# Minibinder design against a DUF503 domain-containing protein

The target was a bacterial DUF503 domain-containing protein.

Target sequence: MKLGTLRIVLQIPQSRSLKTKRQVVKSLKDKLKNRFNISVAEVDDNDLWQRATLGVAIVANEQVFIDQVLESVENYIASNPEVIIVDCEKAFY

Starting binder: GSEEEEQALLRAAAAYLLEAIEYKRSGNKEKARKALERFMAFVEENAALDEHHDDDDDDDDYYGGGYNYFNFSDLKRLFERILSQ

The predicted pose of the binder on its target:
Amino acid sequence: MKLGTLRIVLQIPQSRSLKTKRQVVKSLKDKLKNRFNISVAEVDDNDLWQRATLGVAIVANEQVFIDQVLESVENYIASNPEVIIVDCEKAFY
Amino acid sequence: GSEEEEQALLRAAAAYLLEAIEYKRSGNKEKARKALERFMAFVEENAALDEHHDDDDDDDDYYGGGYNYFNFSDLKRLFERILSQ
């Protein structure tokens, strides 16, 4: 049994308030949870208006499967026009 | 457990593990240990259900886990391994 994580730093260039940033982040988290069997949370930059750091985690038996899911998650986020991926860090445990 | 329940348990375990990793990254050792304590309570509650099911002598190990093998002891070892790094 293994854990995979994806730590993603996002820029939200159209956001002009903490409220708007939180709405964008919540919408993205909800879409991710609806499409993938993962856990997702905002893990840093919570008070910033135009930046969010998301943590994604998945537990499964096979690392190849975990890697495929995390790649799909990254690609899905990259296609969202409201955010820009600034940094992405993948880890396996 | 059903498959849906197992998937929910795995997502919950992932959430606890993510929380612990983030606290360890920030140097917050006390909160990382509290996340471990919550995870261990979660595992113990669900392991008691598995132990109650597995107390029979007719263990299903002949297939080697080909049928939705789920083991809370493996989750516990994973959590301990992550925190011991």
């Amino acid at each position: 049994m293994k854990l995979g994580t994806l730590r993603i730093v996002l820029q939200i260039p159209q956001s002009r308030s903490l409220k708007t940033k939180r709405q964008v982040v919540k919408s993205l988290k909800d879409k991710l949870k609806n499409r993938f069997n993962i856990s997702v949370a905002e893990v840093d930059d919570n008070d910033l208006w135009q930046r969010a750091t998301l943590g994604v985690a998945i537990v499964a038996n096979e690392q190849v499967f975990i890697d495929q899911v995390l790649e799909s998650v990254e690609n899905y986020i990259a296609s969202n026009p409201e955010v820009i991926i600034v940094d992405c860090e993948k880890a396996f445990y | 457990g059903s498959e849906e329940e197992e998937q929910a348990l795995l997502r919950a375990a992932a959430a606890y593990l993510l929380e612990a990793i983030e606290y360890k990254r920030s140097g917050n050792k006390e909160k990382a240990r509290k996340a471990l304590e919550r995870f261990m309570a979660f595992v113990e509650e669900n392991a008691a259900l598995d132990e109650h099911h597995d107390d029979d002598d007719d263990d299903d190990d002949y297939y080697g886990g080909g049928y939705n093998y789920f083991n809370f002891s493996d989750l516990k070892r994973l959590f301990e391994r992550i925190l011991s790094q």

All structures and effects described here were computational predictions, and none was confirmed by experiment.

## Round 1: L10→V, I21→L and R81→M

Together, the binder swaps L10→V, I21→L and R81→M were predicted to weaken binding greatly. In helix 1, L10 had rested against target M1 and V59, and I21 against target Y93, while R81 in helix 3 had grazed target M1 and Y93. The variant could not be placed reliably, and no single swap could be blamed. The starting binder remained the template, the best design so far and the basis for the next round.

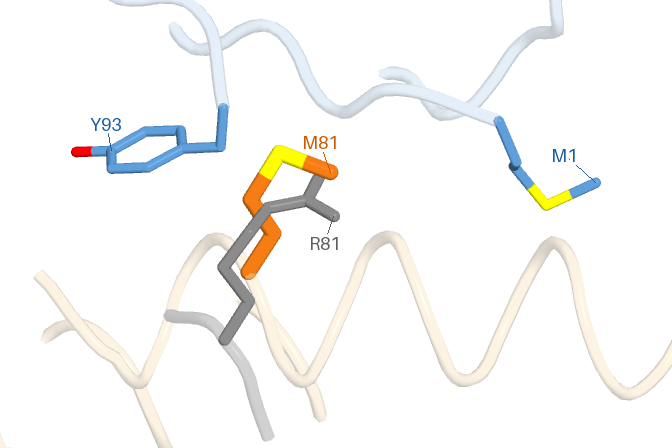
R81→M near target M1 and Y93, with the variant laid onto the earlier pose, the old side chain in gray, the new one in orange and target residues in blue. These views use one predicted model apiece and draw its polar contacts as dashes; the description keeps to bonds found in a majority of the models.

## Round 2: Y69→P

Y69→P was predicted to strengthen binding and entered the template. This loop residue only brushed the target, at N61 before and M1 afterward. Elsewhere, binder I21, L78 and R81 gained packing against target L3, M1 and Y93 respectively, while binder L10, R11 and L78 lost it against target M1, I38 and K2. Proline restricts the backbone, so it may have helped by shaping the loop before helix 3.

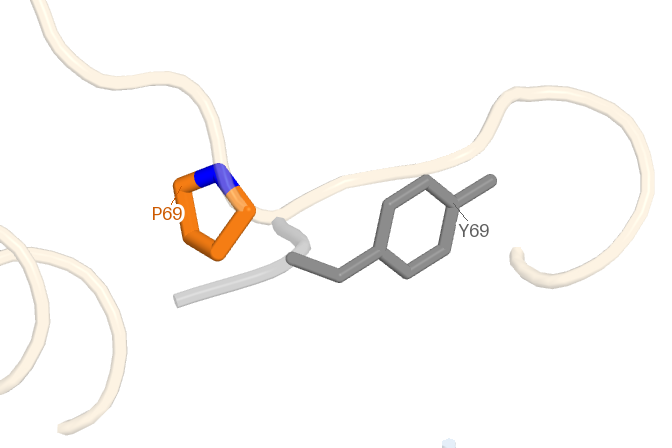
Y69→P, with the old binder laid onto the new pose and no target residue close enough to show.

## Round 3: L78→I

With L78→I, the binder was predicted to bind more tightly, and the swap was kept. In helix 3, leucine had lain against target M1 and Y93, whereas isoleucine lay against L3 and Y93. Binder D74 and R77 gained hydrogen bonds to the backbone of target M1, although R81 lost one, and binder I21 and I82 lost their packing on target L3. Isoleucine branches closer to the backbone, which may have seated the helix better on this hydrophobic patch.

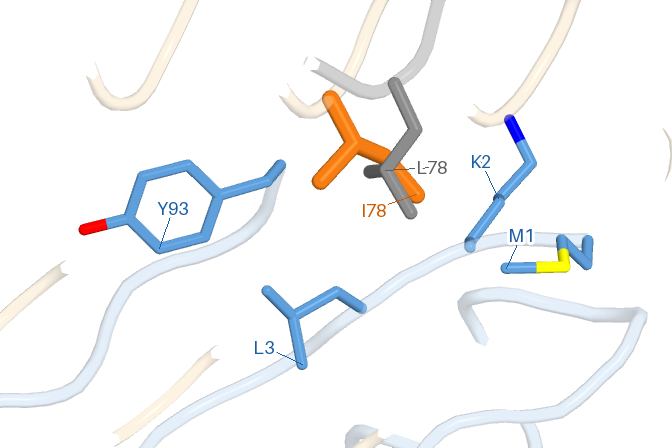
L78→I beside target M1, K2, L3 and Y93.

## Round 4: A14→Q

A14→Q was predicted to weaken binding sharply and was discarded. The helix 1 alanine had sat against target strand residues A57 and I58. Glutamine kept those contacts, reached target V59 and formed hydrogen bonds with target S39 and the V59 backbone. These additions did not pay off, probably because a long polar side chain fitted poorly where helix and sheet lay close together.

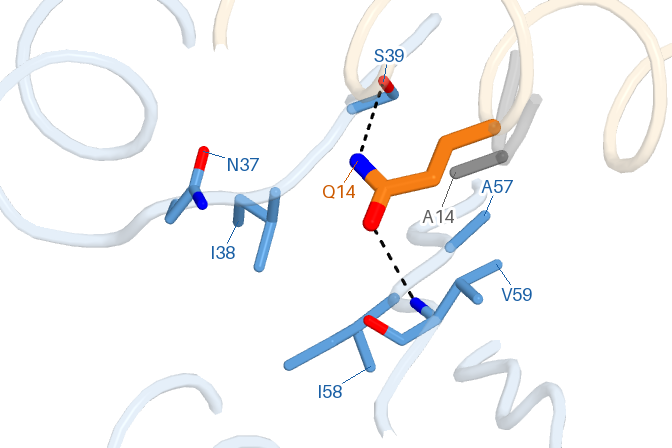
A14→Q among target residues including S39, A57, I58 and V59.

## Round 5: D50→A

D50→A left predicted binding about the same, so the template kept aspartate. Neither side chain at this loop position had a lasting contact with the target. Binder I78 picked up packing against target K2, with no evident benefit.

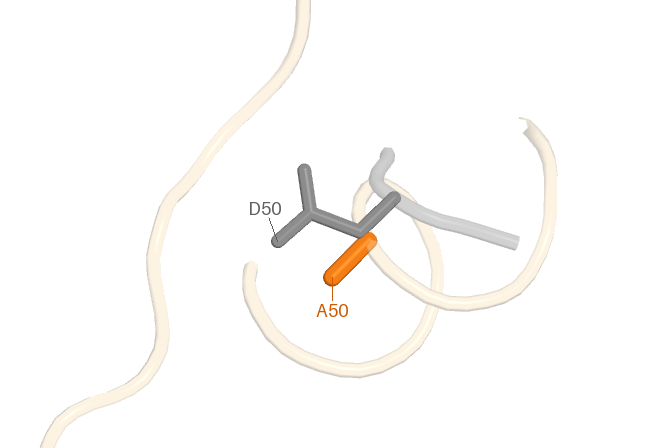
D50→A, with no target residue near enough to draw.

## Round 6: R11→Q, P69→L and I78→Y

The variant carrying R11→Q, P69→L and I78→Y was predicted to bind much more weakly, and all three were dropped. In helix 1, position 11 traded its hydrogen bond and packing with target N37 for a hydrogen bond to the target I38 backbone. L69 only skimmed target M1 and V59. Y78 kept target L3, reached V59 and hydrogen-bonded to the M1 backbone, but lost Y93.

The whole binder shifted, separating its Q7, A14 and V21-site isoleucine from target N37, A57 and Y93 respectively, and bringing its E22 near the like-charged target D44. The bulky tyrosine may have contributed, but the swaps could not be judged separately.

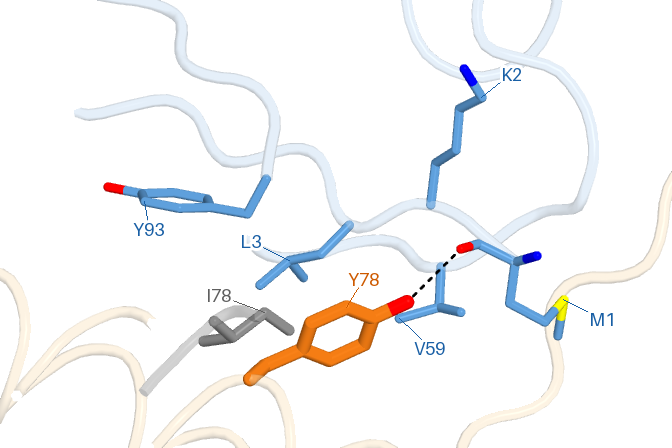
I78→Y near target M1, L3, V59 and Y93, with the old binder laid onto the new pose.

## Round 7: I21→V, A48→P and G66→R

In combination, I21→V, A48→P and G66→R were predicted to strengthen binding, and all three joined the template. The smaller valine preserved the helix 1 contact with target Y93, while loop positions 48 and 66 had no steady contact before or after. Binder I78 added target M1 and K2 to its partners. A better fit at position 21 or a less flexible loop could have been responsible, but no swap was tested alone.

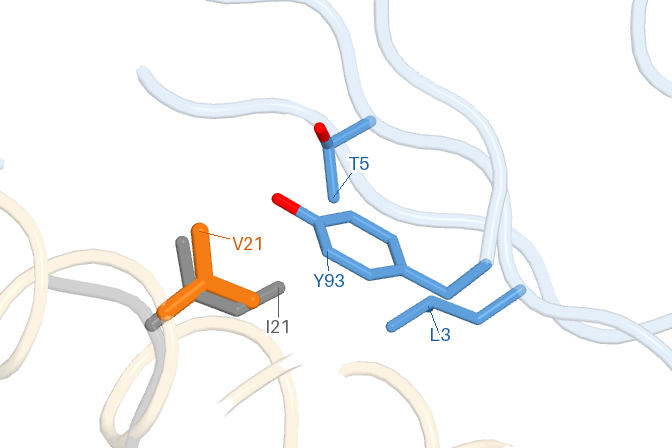
I21→V beside target L3, T5 and Y93.

## Round 8: A14→G

A14→G made little difference to predicted binding and was not adopted. Without the methyl group that had met target A57 and I58, glycine made only glancing contact with target S39, A57 and V59. Binder L18 lost target A57, but binder R11 and A15 gained backbone hydrogen bonds with target S39. A close approach of the helix may have made up for the lost packing.

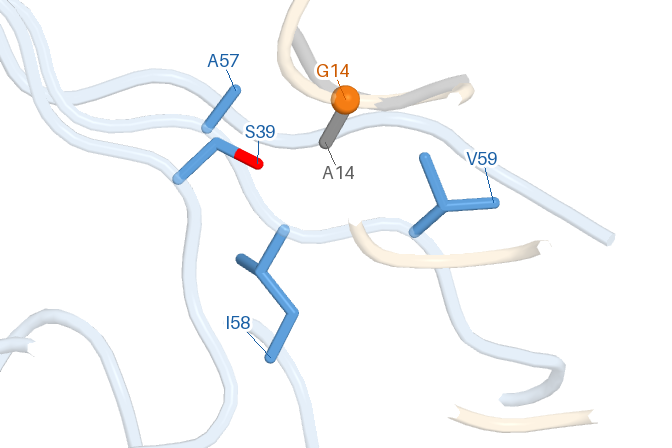
A14→G facing target S39, A57, I58 and V59.

## Round 9: L36→R

L36→R was predicted to weaken binding substantially, so leucine stayed. Neither residue at this helix 2 position held a contact with the target, yet binder F70 came away from target M1 and binder I78 from target Y93. The effect was presumably indirect: a charge in place of leucine may have disturbed the packing between the binder's own helices.

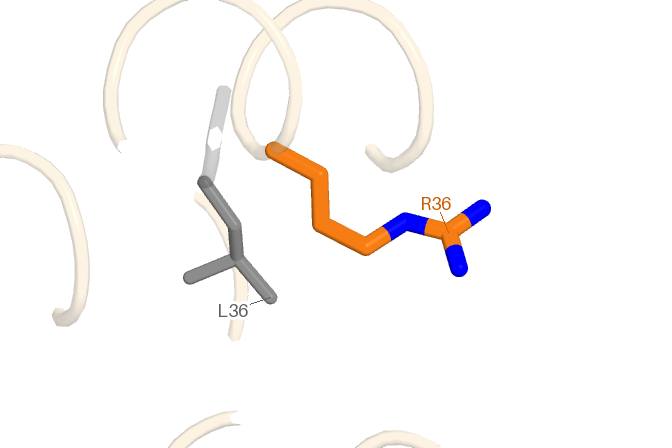
L36→R, with the old binder laid onto the new pose and no target residue within drawing range.

## Round 10: F72→P

Predicted binding was essentially unchanged by F72→P, and the template stood. Neither residue at this helix 3 position engaged the target. Proline often disrupts helices, but may have been tolerated here because it lay near the start of one.

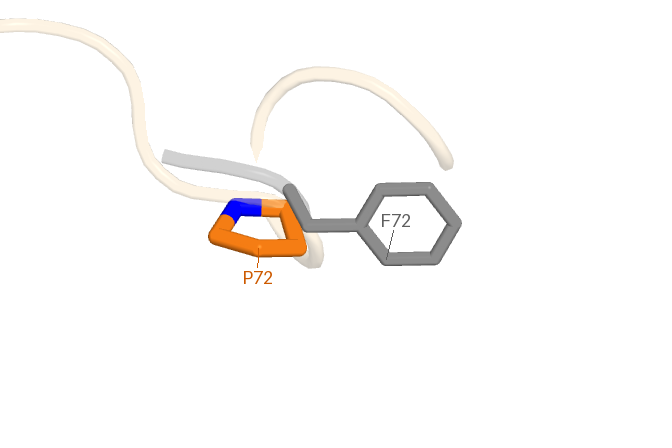
F72→P, too far from the target for any of its residues to appear.

## Round 11: A32→L

A32→L was predicted to be roughly neutral for binding and was left out. This helix 2 site had no steady target contact with either side chain. A new hydrogen bond between binder Q85 and target Y93 brought no clear advantage.

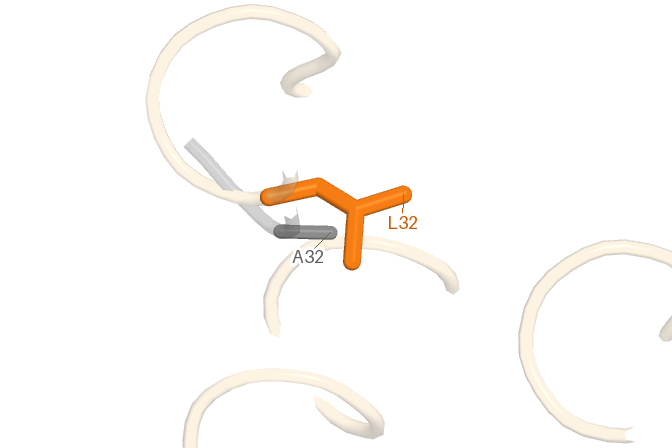
A32→L, with no target residue close enough to include.

## Round 12: R25→M

After R25→M, the binder was predicted to bind far more weakly, and arginine was retained. From helix 1, R25 had formed a salt bridge with target E89 and lain against target R7 despite their shared charge. Methionine lost the bridge and hardly reached R7. The salt bridge and packing seemed to have outweighed any repulsion between the arginines.

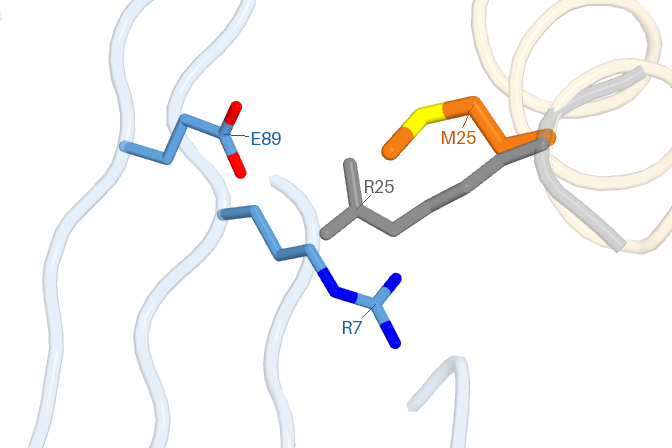
R25→M next to target R7 and E89.

## Round 13: A14→L

A14→L was predicted to weaken binding markedly and was set aside. Where alanine had met target A57 and I58, leucine pressed against S39, A57 and V59. Binder R11 lost its hold on target N37, and the hydrogen bond to the target M1 backbone passed from binder D74 to R81. With glutamine and leucine both costly and glycine tolerated, size rather than polarity appeared to be the limit.

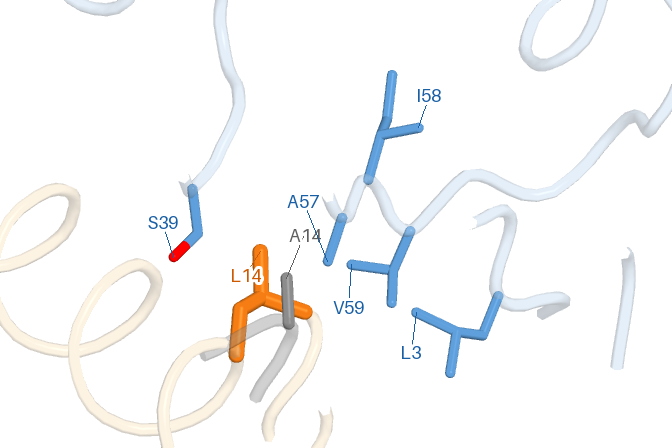
A14→L among target L3, S39, A57, I58 and V59.

## Round 14: V43→L, D59→E and R77→E

The binder swaps V43→L, D59→E and R77→E were together predicted to weaken binding greatly, and none was kept. Binder positions 43 (helix 2) and 59 (loop) had no steady target contact in either form. R77 in helix 3 had hydrogen-bonded to the backbone of target M1 and Y93, while E77 made no lasting contact, and binder I78 also lost target Y93. Glutamate cannot replace arginine as a hydrogen-bond donor, making R77→E a plausible cause, though it was not tested alone.

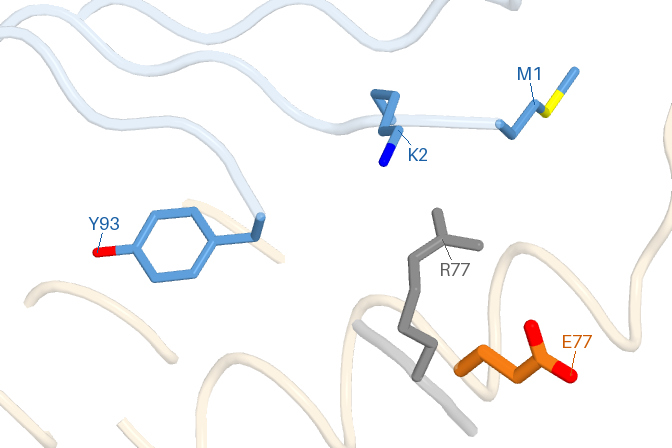
R77→E near target M1, K2 and Y93.

## Round 15: R11→E

With R11→E, predicted binding stayed about level, and the template kept arginine. Glutamate still leaned on target loop residue N37 but lost the hydrogen bond to it. Neither that bond nor the positive charge appeared essential.

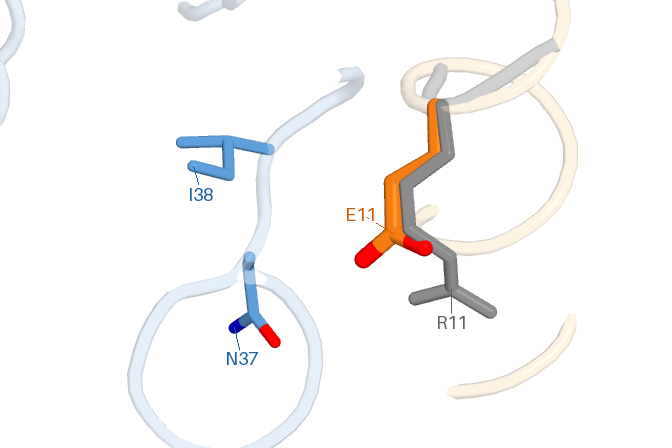
R11→E beside target N37 and I38.

## Round 16: L18→H

The L18→H variant was predicted to bind much more weakly and was not carried forward. Leucine in helix 1 had covered target strand residues G55 and A57, whereas the histidine variant had no dependable pose. Those small residues probably left a nonpolar hollow that suited leucine better than a rigid, polar ring.

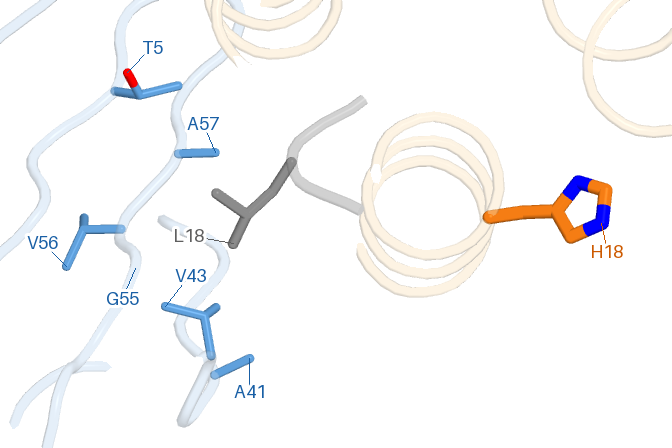
L18→H near target A41, V43, G55 and A57, with the variant laid onto the earlier pose.

## Round 17: I78→W

I78→W was predicted to weaken binding severely, so isoleucine remained. Tryptophan kept the contacts with target M1, K2, L3 and Y93, and added target V59 and a hydrogen bond to the Y93 backbone. The contacts alone did not explain the loss. The large ring may have fitted poorly, which would also agree with the tyrosine variant in round 6.

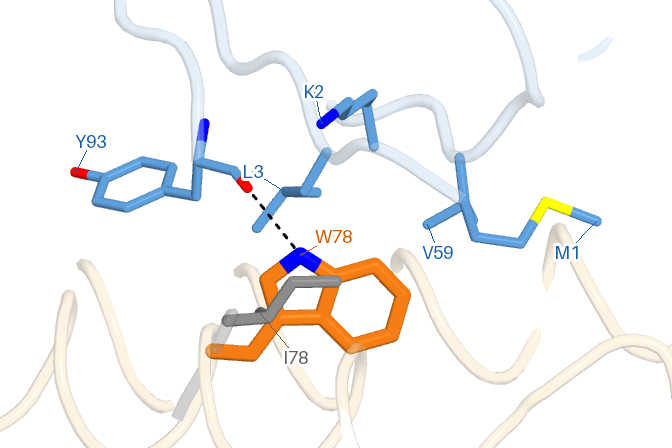
I78→W surrounded by target M1, K2, L3, V59 and Y93.

## The final design and what the predictions favored

The best design was the template from round 7, carrying I21→V, A48→P, G66→R, Y69→P and L78→I. It had a confidently modelled interface and was predicted to bind far more tightly than the starting binder.

Final binder: GSEEEEQALLRAAAAYLLEAVEYKRSGNKEKARKALERFMAFVEENAPLDEHHDDDDDDDDYYGGRYNPFNFSDLKRIFERILSQ

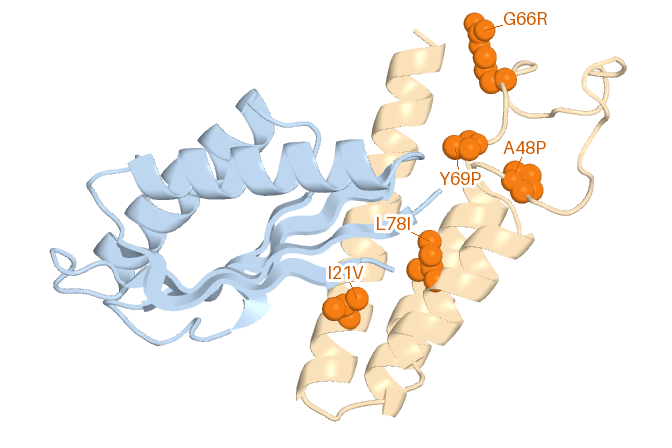
The final complex, with the target in pale blue, the binder in pale orange and side chains that differ from the start as orange spheres.

The predictions favored a helix lying close against the target's sheet. This called for alanine or glycine at binder position 14, over target A57, and leucine at 18, over target G55 and A57, with binder L17 and V21 meeting target L3 and Y93. Arginine was favored at 25 for its salt bridge to target E89, alongside binder E22 paired with target R7. Position 11, beside target N37, accepted either charge.

At the target's chain ends, the predictions favored a medium-sized, branched hydrophobic residue at binder position 78, where isoleucine did best against target M1, K2, L3 and Y93. Around it, binder F70, D74 and L75 covered target M1, binder R81 and I82 covered target Y93, and binder D74 and R77 hydrogen-bonded to the target backbone. Proline was favored at loop position 69.

The changes to avoid, on these predictions, were larger side chains at binder position 14, histidine at 18, loss of arginine at 25, arginine at 36 and tryptophan at 78. Tyrosine at 78 and glutamate at 77 were also suspect, though each was tried only alongside other swaps.